The starting design was an 86-residue minibinder that lay with its second and third helices against a largely loop-built surface of its target, a CopG family transcriptional regulator from Gammaproteobacteria.

Target sequence: MVAGFGALFSVVAQANQPVEVTMHKDPFCGCCTEYAHYLEENGYKVTLIDHYNMLPVKQKLGTHKAASCHTLEIENYVVEGHVPVAAIERMLKEQPDIKGIALPGMPINSPGMGPEQKGSLRVLKLDHSSNPSGLYMHL

Starting binder: QTLSEKLKGSERFKRAVLYHYRNLMMMKEFGLLTLEIVEHLAKDIGKLFGIKVTRKNAKKIYKLAKEDEEFSEEDFRQLMLEIADN

Modelled complex:
Amino acid sequence: MVAGFGALFSVVAQANQPVEVTMHKDPFCGCCTEYAHYLEENGYKVTLIDHYNMLPVKQKLGTHKAASCHTLEIENYVVEGHVPVAAIERMLKEQPDIKGIALPGMPINSPGMGPEQKGSLRVLKLDHSSNPSGLYMHL
Amino acid sequence: QTLSEKLKGSERFKRAVLYHYRNLMMMKEFGLLTLEIVEHLAKDIGKLFGIKVTRKNAKKIYKLAKEDEEFSEEDFRQLMLEIADN
């Protein structure tokens, strides 16, 4: 049975699966697609869900008070807008007791918008009441 | 036929403008509206439809969106059509 010996190596190769991300966006959002590619380049597996109206989605997920063009779900967190992966990775590693993180608006030097520039981005915390609750990371 | 004449009858253009108008109004409602956001959203429409949007155009849109309580999706669409002709 040759297949049995090959399966052992296949199981080992699959033990390190990419982190799954769900991105909620409007079908006309070009920068959302560019941000999805950025996430994929950084090792995330992105599933896209299109919505005709993003406001109800943002209200349900608790990102509406720090809104951008798209909203992510990743593990038990939300991520609003064009947040650099360094902030996402810190959040996933540290597991803070927050709803998520946000980069409100669409800053020019954010991923999916244009070239990054150190020190130009202020990533905010979102508390469990869906309020912006201070600086999470300055990138 | 001018670009604005082509776009006036485009359902695809109307839907894209509506999407970005909703984003503008959401940002305004929560105190997040900036010139940078307006410029990005107008340029995103421009990339889809071949409209060259300048920062000067974006400043005009920003002033109206911020200051005019009656600023409508139709107003935003008319501004984008005017920009398309220039």

Every structure and every verdict on binding here was computed, not measured.

On binder helix 2, R12, R15, A16 and Y19 gathered around target F28, while M26, M27 and F30 met target A67, G105 and K65, respectively. Binder L32, in the following loop, rested on target P104. From helix 3, E36, H40 and L41 reached target I108, M113 and M106. Each variant was made from the best binder so far, called the parent.

L48R replaced a helix 3 leucine that only grazed target F28. The variant was likely on par with the parent and was not kept. The arginine lay against target F28 and hydrogen-bonded to its backbone, and binder F30 gained contact with target P104. The cost of ordering a long, charged side chain may have cancelled these gains.

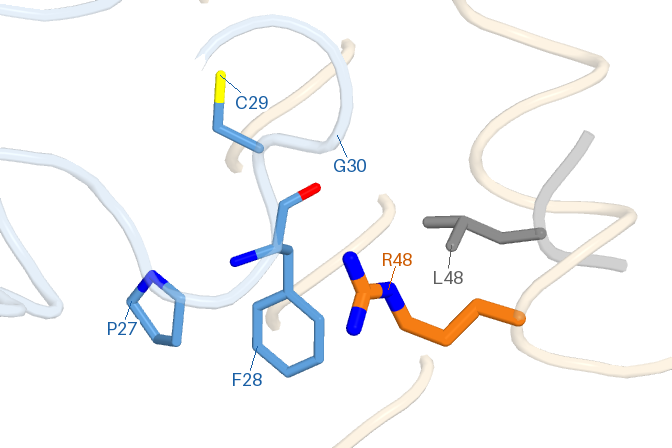
L48R beside target P27, F28, C29 and G30, with the old side chain gray, the new one orange and target residues blue. Here and below, any dashes link polar atoms that lie close in one sampled model; a bond that most other predictions lack is treated as absent in the text.

L32I altered the loop residue resting on target P104. The mutant was expected to bind just as the parent did, and was set aside. Isoleucine kept the contact, suggesting that either branching pattern could cover the proline ring.

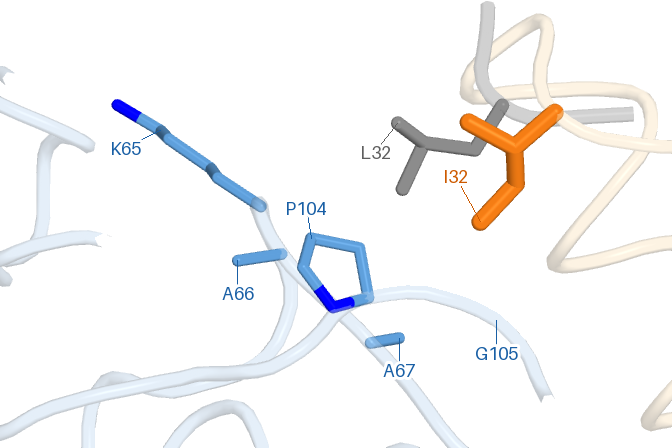
L32I near target A67, P104 and G105.

M27Y+F30H changed the helix 2 residues lying against target G105 and K65. Following these mutations, the target was predicted to be bound worse than by the parent. The variant could not be placed reliably. A rigid tyrosine may have fitted poorly against the glycine backbone, but its effect could not be separated from that of the histidine.

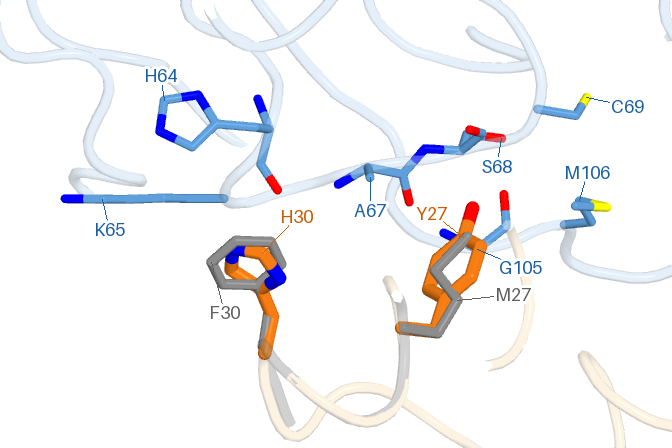
M27Y+F30H laid onto the parent's pose, near target K65, A67, G105 and M106.

Y19K removed a helix 2 ring that touched target D26, F28 and C29, along with a hydrogen bond to the backbone of target C69. With this mutation, the binder was predicted to hold the target less tightly. No dependable pose emerged. Lysine might have paired with the aspartate, but probably made a poor substitute for a broad, uncharged packing surface.

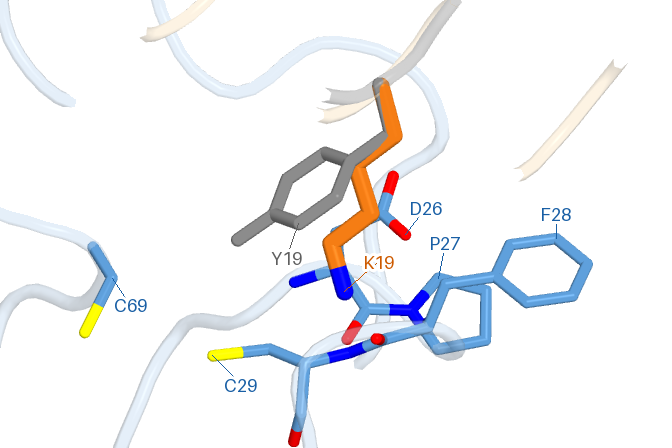
Y19K laid onto the parent's pose, near target D26, F28, C29 and C69.

D44L replaced a helix 3 aspartate that lightly touched the target from F28 through C31. The result was likely a far poorer binder than the parent, and its placement was uncertain. Target G30 and C31 lie at the start of a helix, where exposed backbone NH groups commonly welcome a carboxylate. Leucine could offer them no hydrogen-bond acceptor, a plausible cause of the loss.

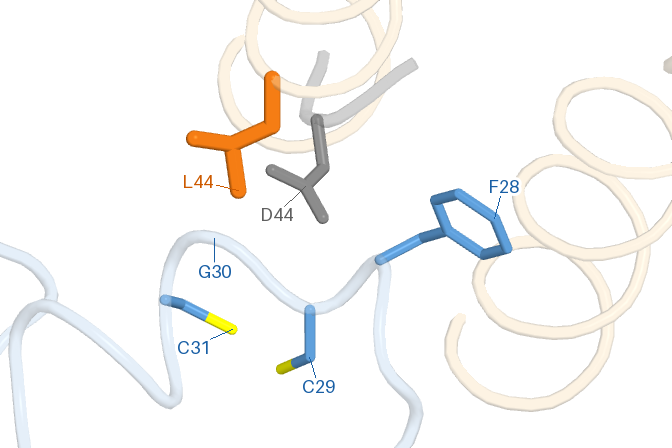
D44L beside target F28, C29, G30 and C31.

F30T shrank the helix 2 residue that leaned on target K65. The mutant was expected to bind about as avidly as the parent, which stayed in place. Threonine merely brushed target H64, so the aromatic contact had apparently contributed little.

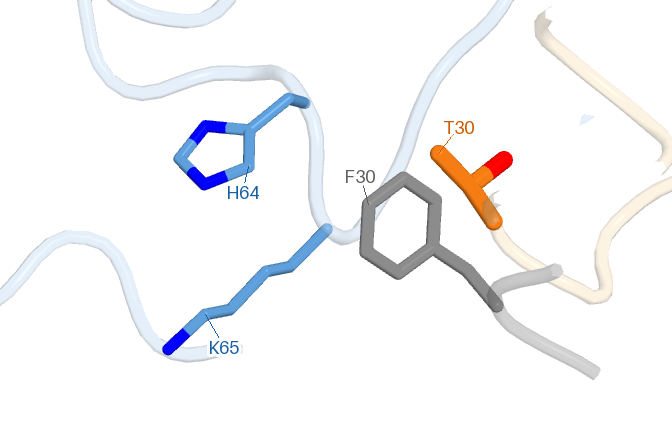
F30T near target H64 and K65.

R15K+F30M changed two helix 2 residues that touched target F28 and K65, respectively. Following these mutations, the target was predicted to be bound better, and this variant became the parent. Binder K15 kept target F28 and added Y52, while binder M30 only skimmed target A67 and G105. Laying lysine against two aromatic rings may have helped, although neither mutation was tested alone.

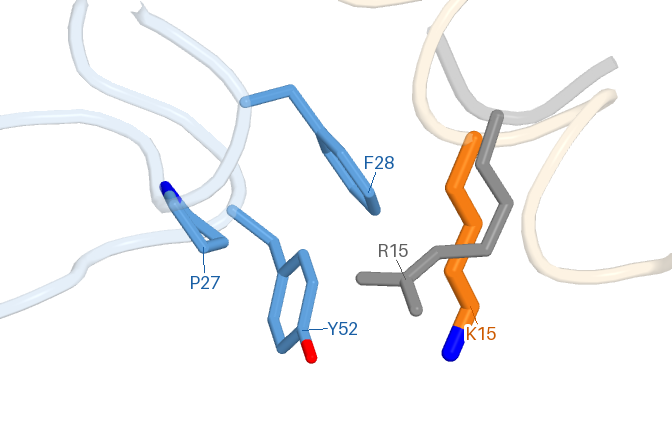
R15K beside target P27, F28 and Y52.

L24I altered a helix 2 residue with no lasting target contact. The binder was predicted to hold on as tightly as before, and the mutation was dropped. Isoleucine also stayed clear of the target, as befitted a conservative exchange outside the interface.

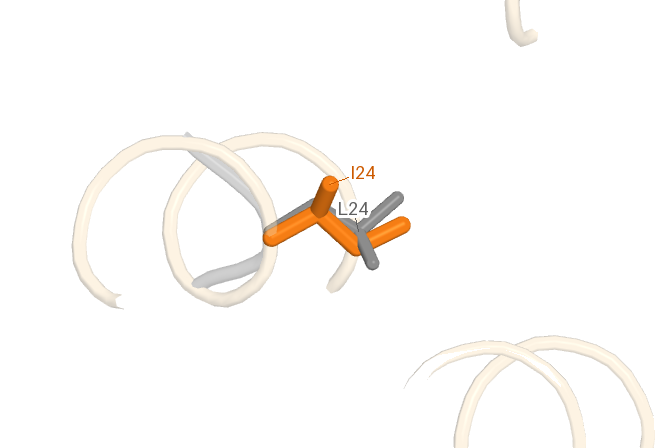
L24I, with no target residue close enough to be drawn.

M30L exchanged the methionine skimming target A67 and G105. This variant was likely the parent's equal and was not adopted. Leucine settled against target A67. Binder R22 gained a hydrogen bond to the target Y52 backbone, binder M26 moved from target S68 to K58, and binder M27 picked up target S68. The rearrangement brought no evident net benefit.

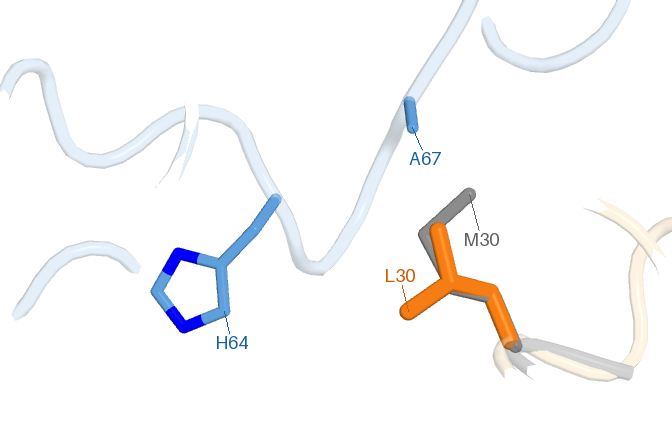
M30L near target H64 and A67, with the parent laid onto the new pose.

L48S removed a leucine that, in this parent, lay against target F28. The mutant was expected to bind just as the parent did and was not retained. Serine made no stable contact, suggesting that this edge of the aromatic site was dispensable.

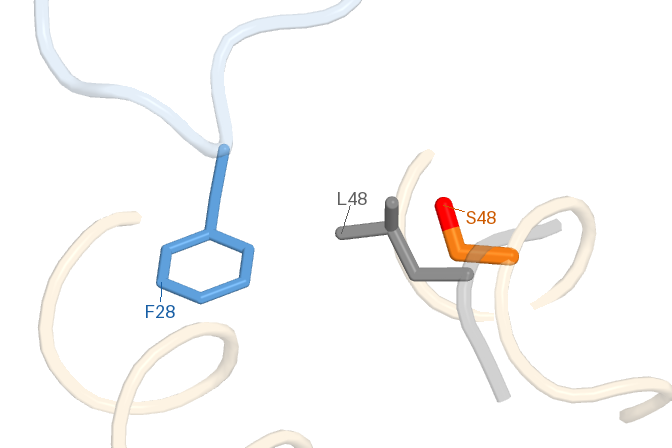
L48S near target F28.

Y19H+R22E changed the tyrosine covering target D26, F28 and C29 and a helix 2 arginine that grazed target Y52 and N53. Afterward, the target was predicted to be bound worse than by the parent. Histidine kept the tyrosine's partners and hydrogen-bonded to target D26, but glutamate found no steady partner. Binder L32 and L48 also lost target P104 and F28, respectively. Either mutation could have unsettled the fit.

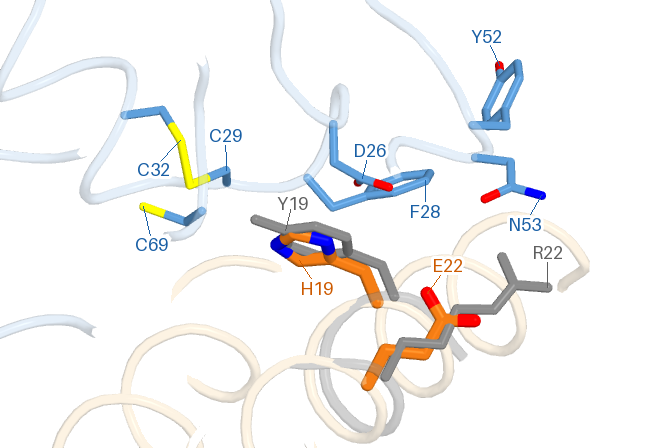
Y19H+R22E among target D26, F28, C29, Y52 and N53.

R22A, on its own, truncated the arginine beside target Y52 and N53. This binder was predicted to grip the target less tightly. Alanine made no lasting contact, so the longer side chain seemed to matter more than its light touch implied.

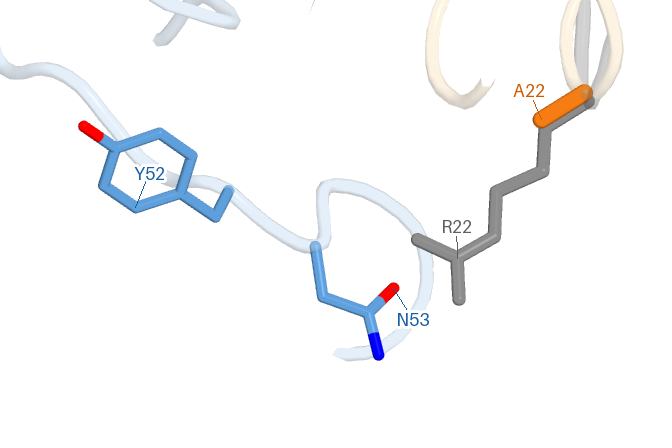
R22A near target Y52 and N53.

R22Q put a neutral amide in place of that same lightly engaged arginine. The variant was likely on par with the parent, which was retained. Glutamine had no steady contact either, so contacts did not explain its advantage over alanine. A longer polar side chain may have sufficed even without a positive charge.

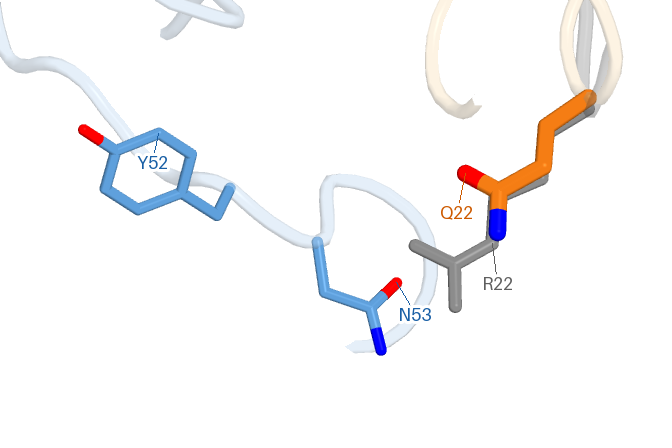
R22Q near target Y52 and N53.

R12F introduced a ring where a helix 2 arginine lay against target F28. The mutant was expected to bind less avidly than the parent. Phenylalanine still touched target F28, leaving the loss unexplained; bringing two rings together does not guarantee a favorable geometry.

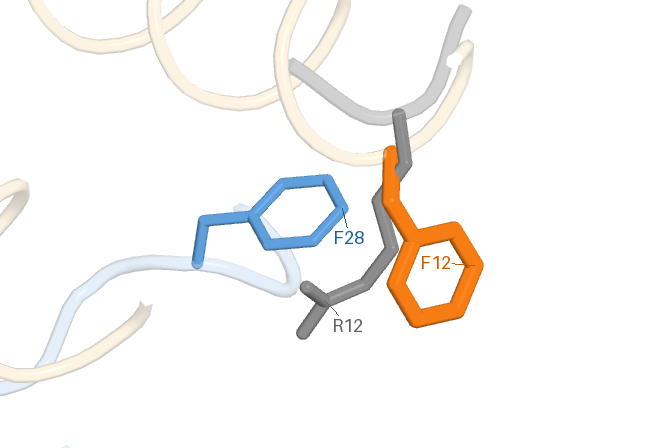
R12F beside target F28.

R12V+L48M changed two residues that met target F28 from different helices. Following the pair, the target was predicted to be bound as well as by the parent, and neither was carried forward. Both new side chains kept that contact. Arginine thus appeared unnecessary at binder position 12, unless the methionine compensated for its loss.

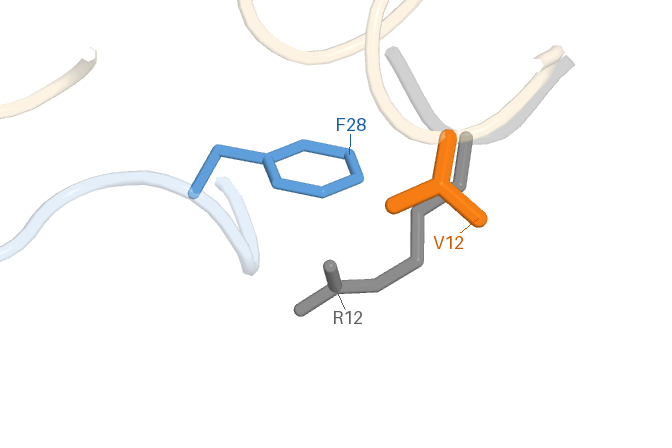
R12V beside target F28.

Y19M+L41K replaced the tyrosine on target D26, F28 and C29 and the helix 3 leucine on target M106. The binder was predicted to hold as tightly as the parent, which it did not displace. Binder M19 touched target D26, F28 and Y52, and binder K41 still met target M106, presumably through its methylene groups. Binder N23 gained target C69, binder M27 gained target S68, and binder M26 shifted from target S68 to K58. Uncharged methionine may have preserved packing at position 19 that lysine could not.

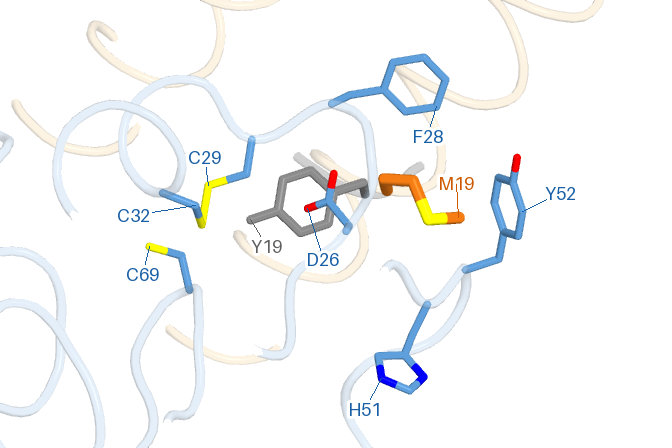
Y19M among target D26, F28, C29, Y52 and C69.

D44E lengthened the aspartate that, in this parent, hydrogen-bonded to the backbone of target G30. The result was likely a better binder, and it became the parent. Glutamate bonded to the backbones of both target G30 and C31 and nestled against the glycine. The extra methylene probably let the carboxylate cap the target helix more fully, consistent with the large predicted loss when leucine stood here.

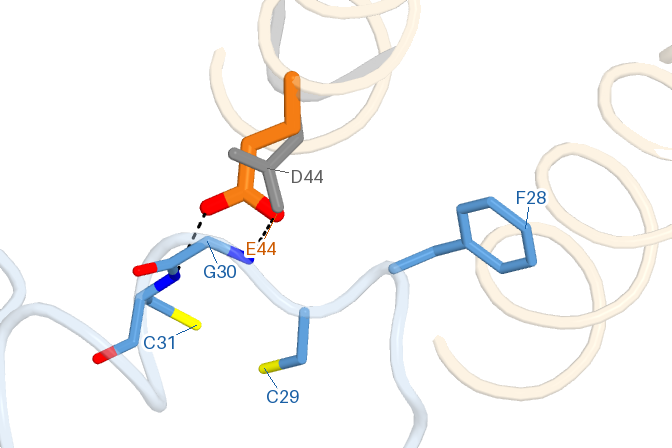
D44E beside target F28, C29, G30 and C31.

N23M replaced a helix 2 asparagine resting on target M106. The mutant was expected to bind far more avidly than the parent and was carried forward. Methionine touched both target C69 and M106, and binder M30 gained contact with target P104. A flexible nonpolar chain probably suited these sulfur-containing neighbors better than an amide, which is costly to strip of water.

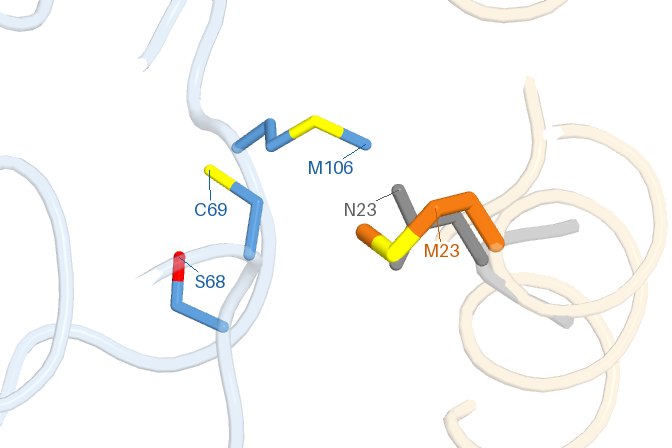
N23M beside target S68, C69 and M106.

A16L enlarged the helix 2 alanine lying against target F28. Following this mutation, the target was predicted to be bound far worse than by the parent. No trustworthy pose was obtained. Alanine had probably left just enough room for the target's ring, and leucine would have crowded it out.

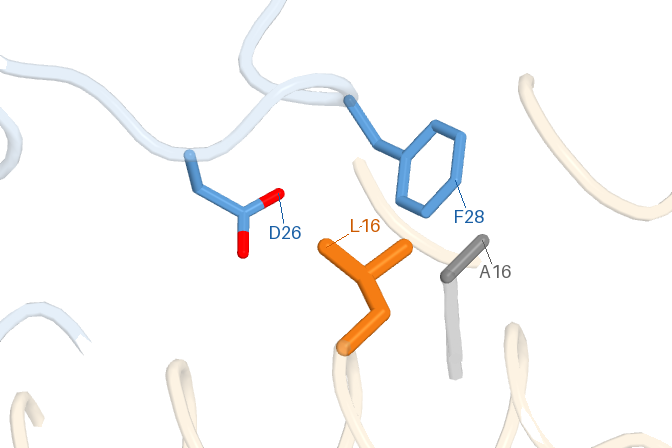
A16L near target D26 and F28.

The best design overall carried R15K+N23M+F30M+D44E. Its interface was modelled with confidence, and it was predicted to bind far better than the starting design.

Final binder: QTLSEKLKGSERFKKAVLYHYRMLMMMKEMGLLTLEIVEHLAKEIGKLFGIKVTRKNAKKIYKLAKEDEEFSEEDFRQLMLEIADN

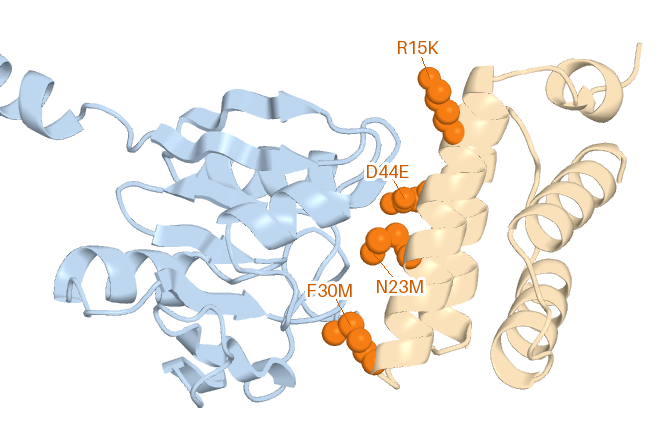
The final complex, with the target pale blue, the binder pale orange and side chains that differ from the start as orange spheres.

The predictions favored a binder that met three features of this target. The first was the ring of target F28, surrounded by binder R12, K15, A16, Y19, H20 and L48. This site favored a small residue at position 16 and a sizeable uncharged one at 19, with lysine at 15 also reaching target Y52. The second was the nonpolar patch at target C69 and M106, best served by methionine at binder position 23, with binder M27, I37 and L41 also covering target M106. The third was the backbone of target G30 and C31, which favored a carboxylate at binder position 44, glutamate above aspartate.

Binder positions 24, 30, 32 and 48 tolerated the single mutations tried, and position 22 accepted arginine or glutamine. The predictions argued most strongly against bulk at 16 and a nonpolar residue at 44. They also disfavored lysine at 19, alanine at 22, phenylalanine at 12, and the pairs M27Y+F30H and Y19H+R22E.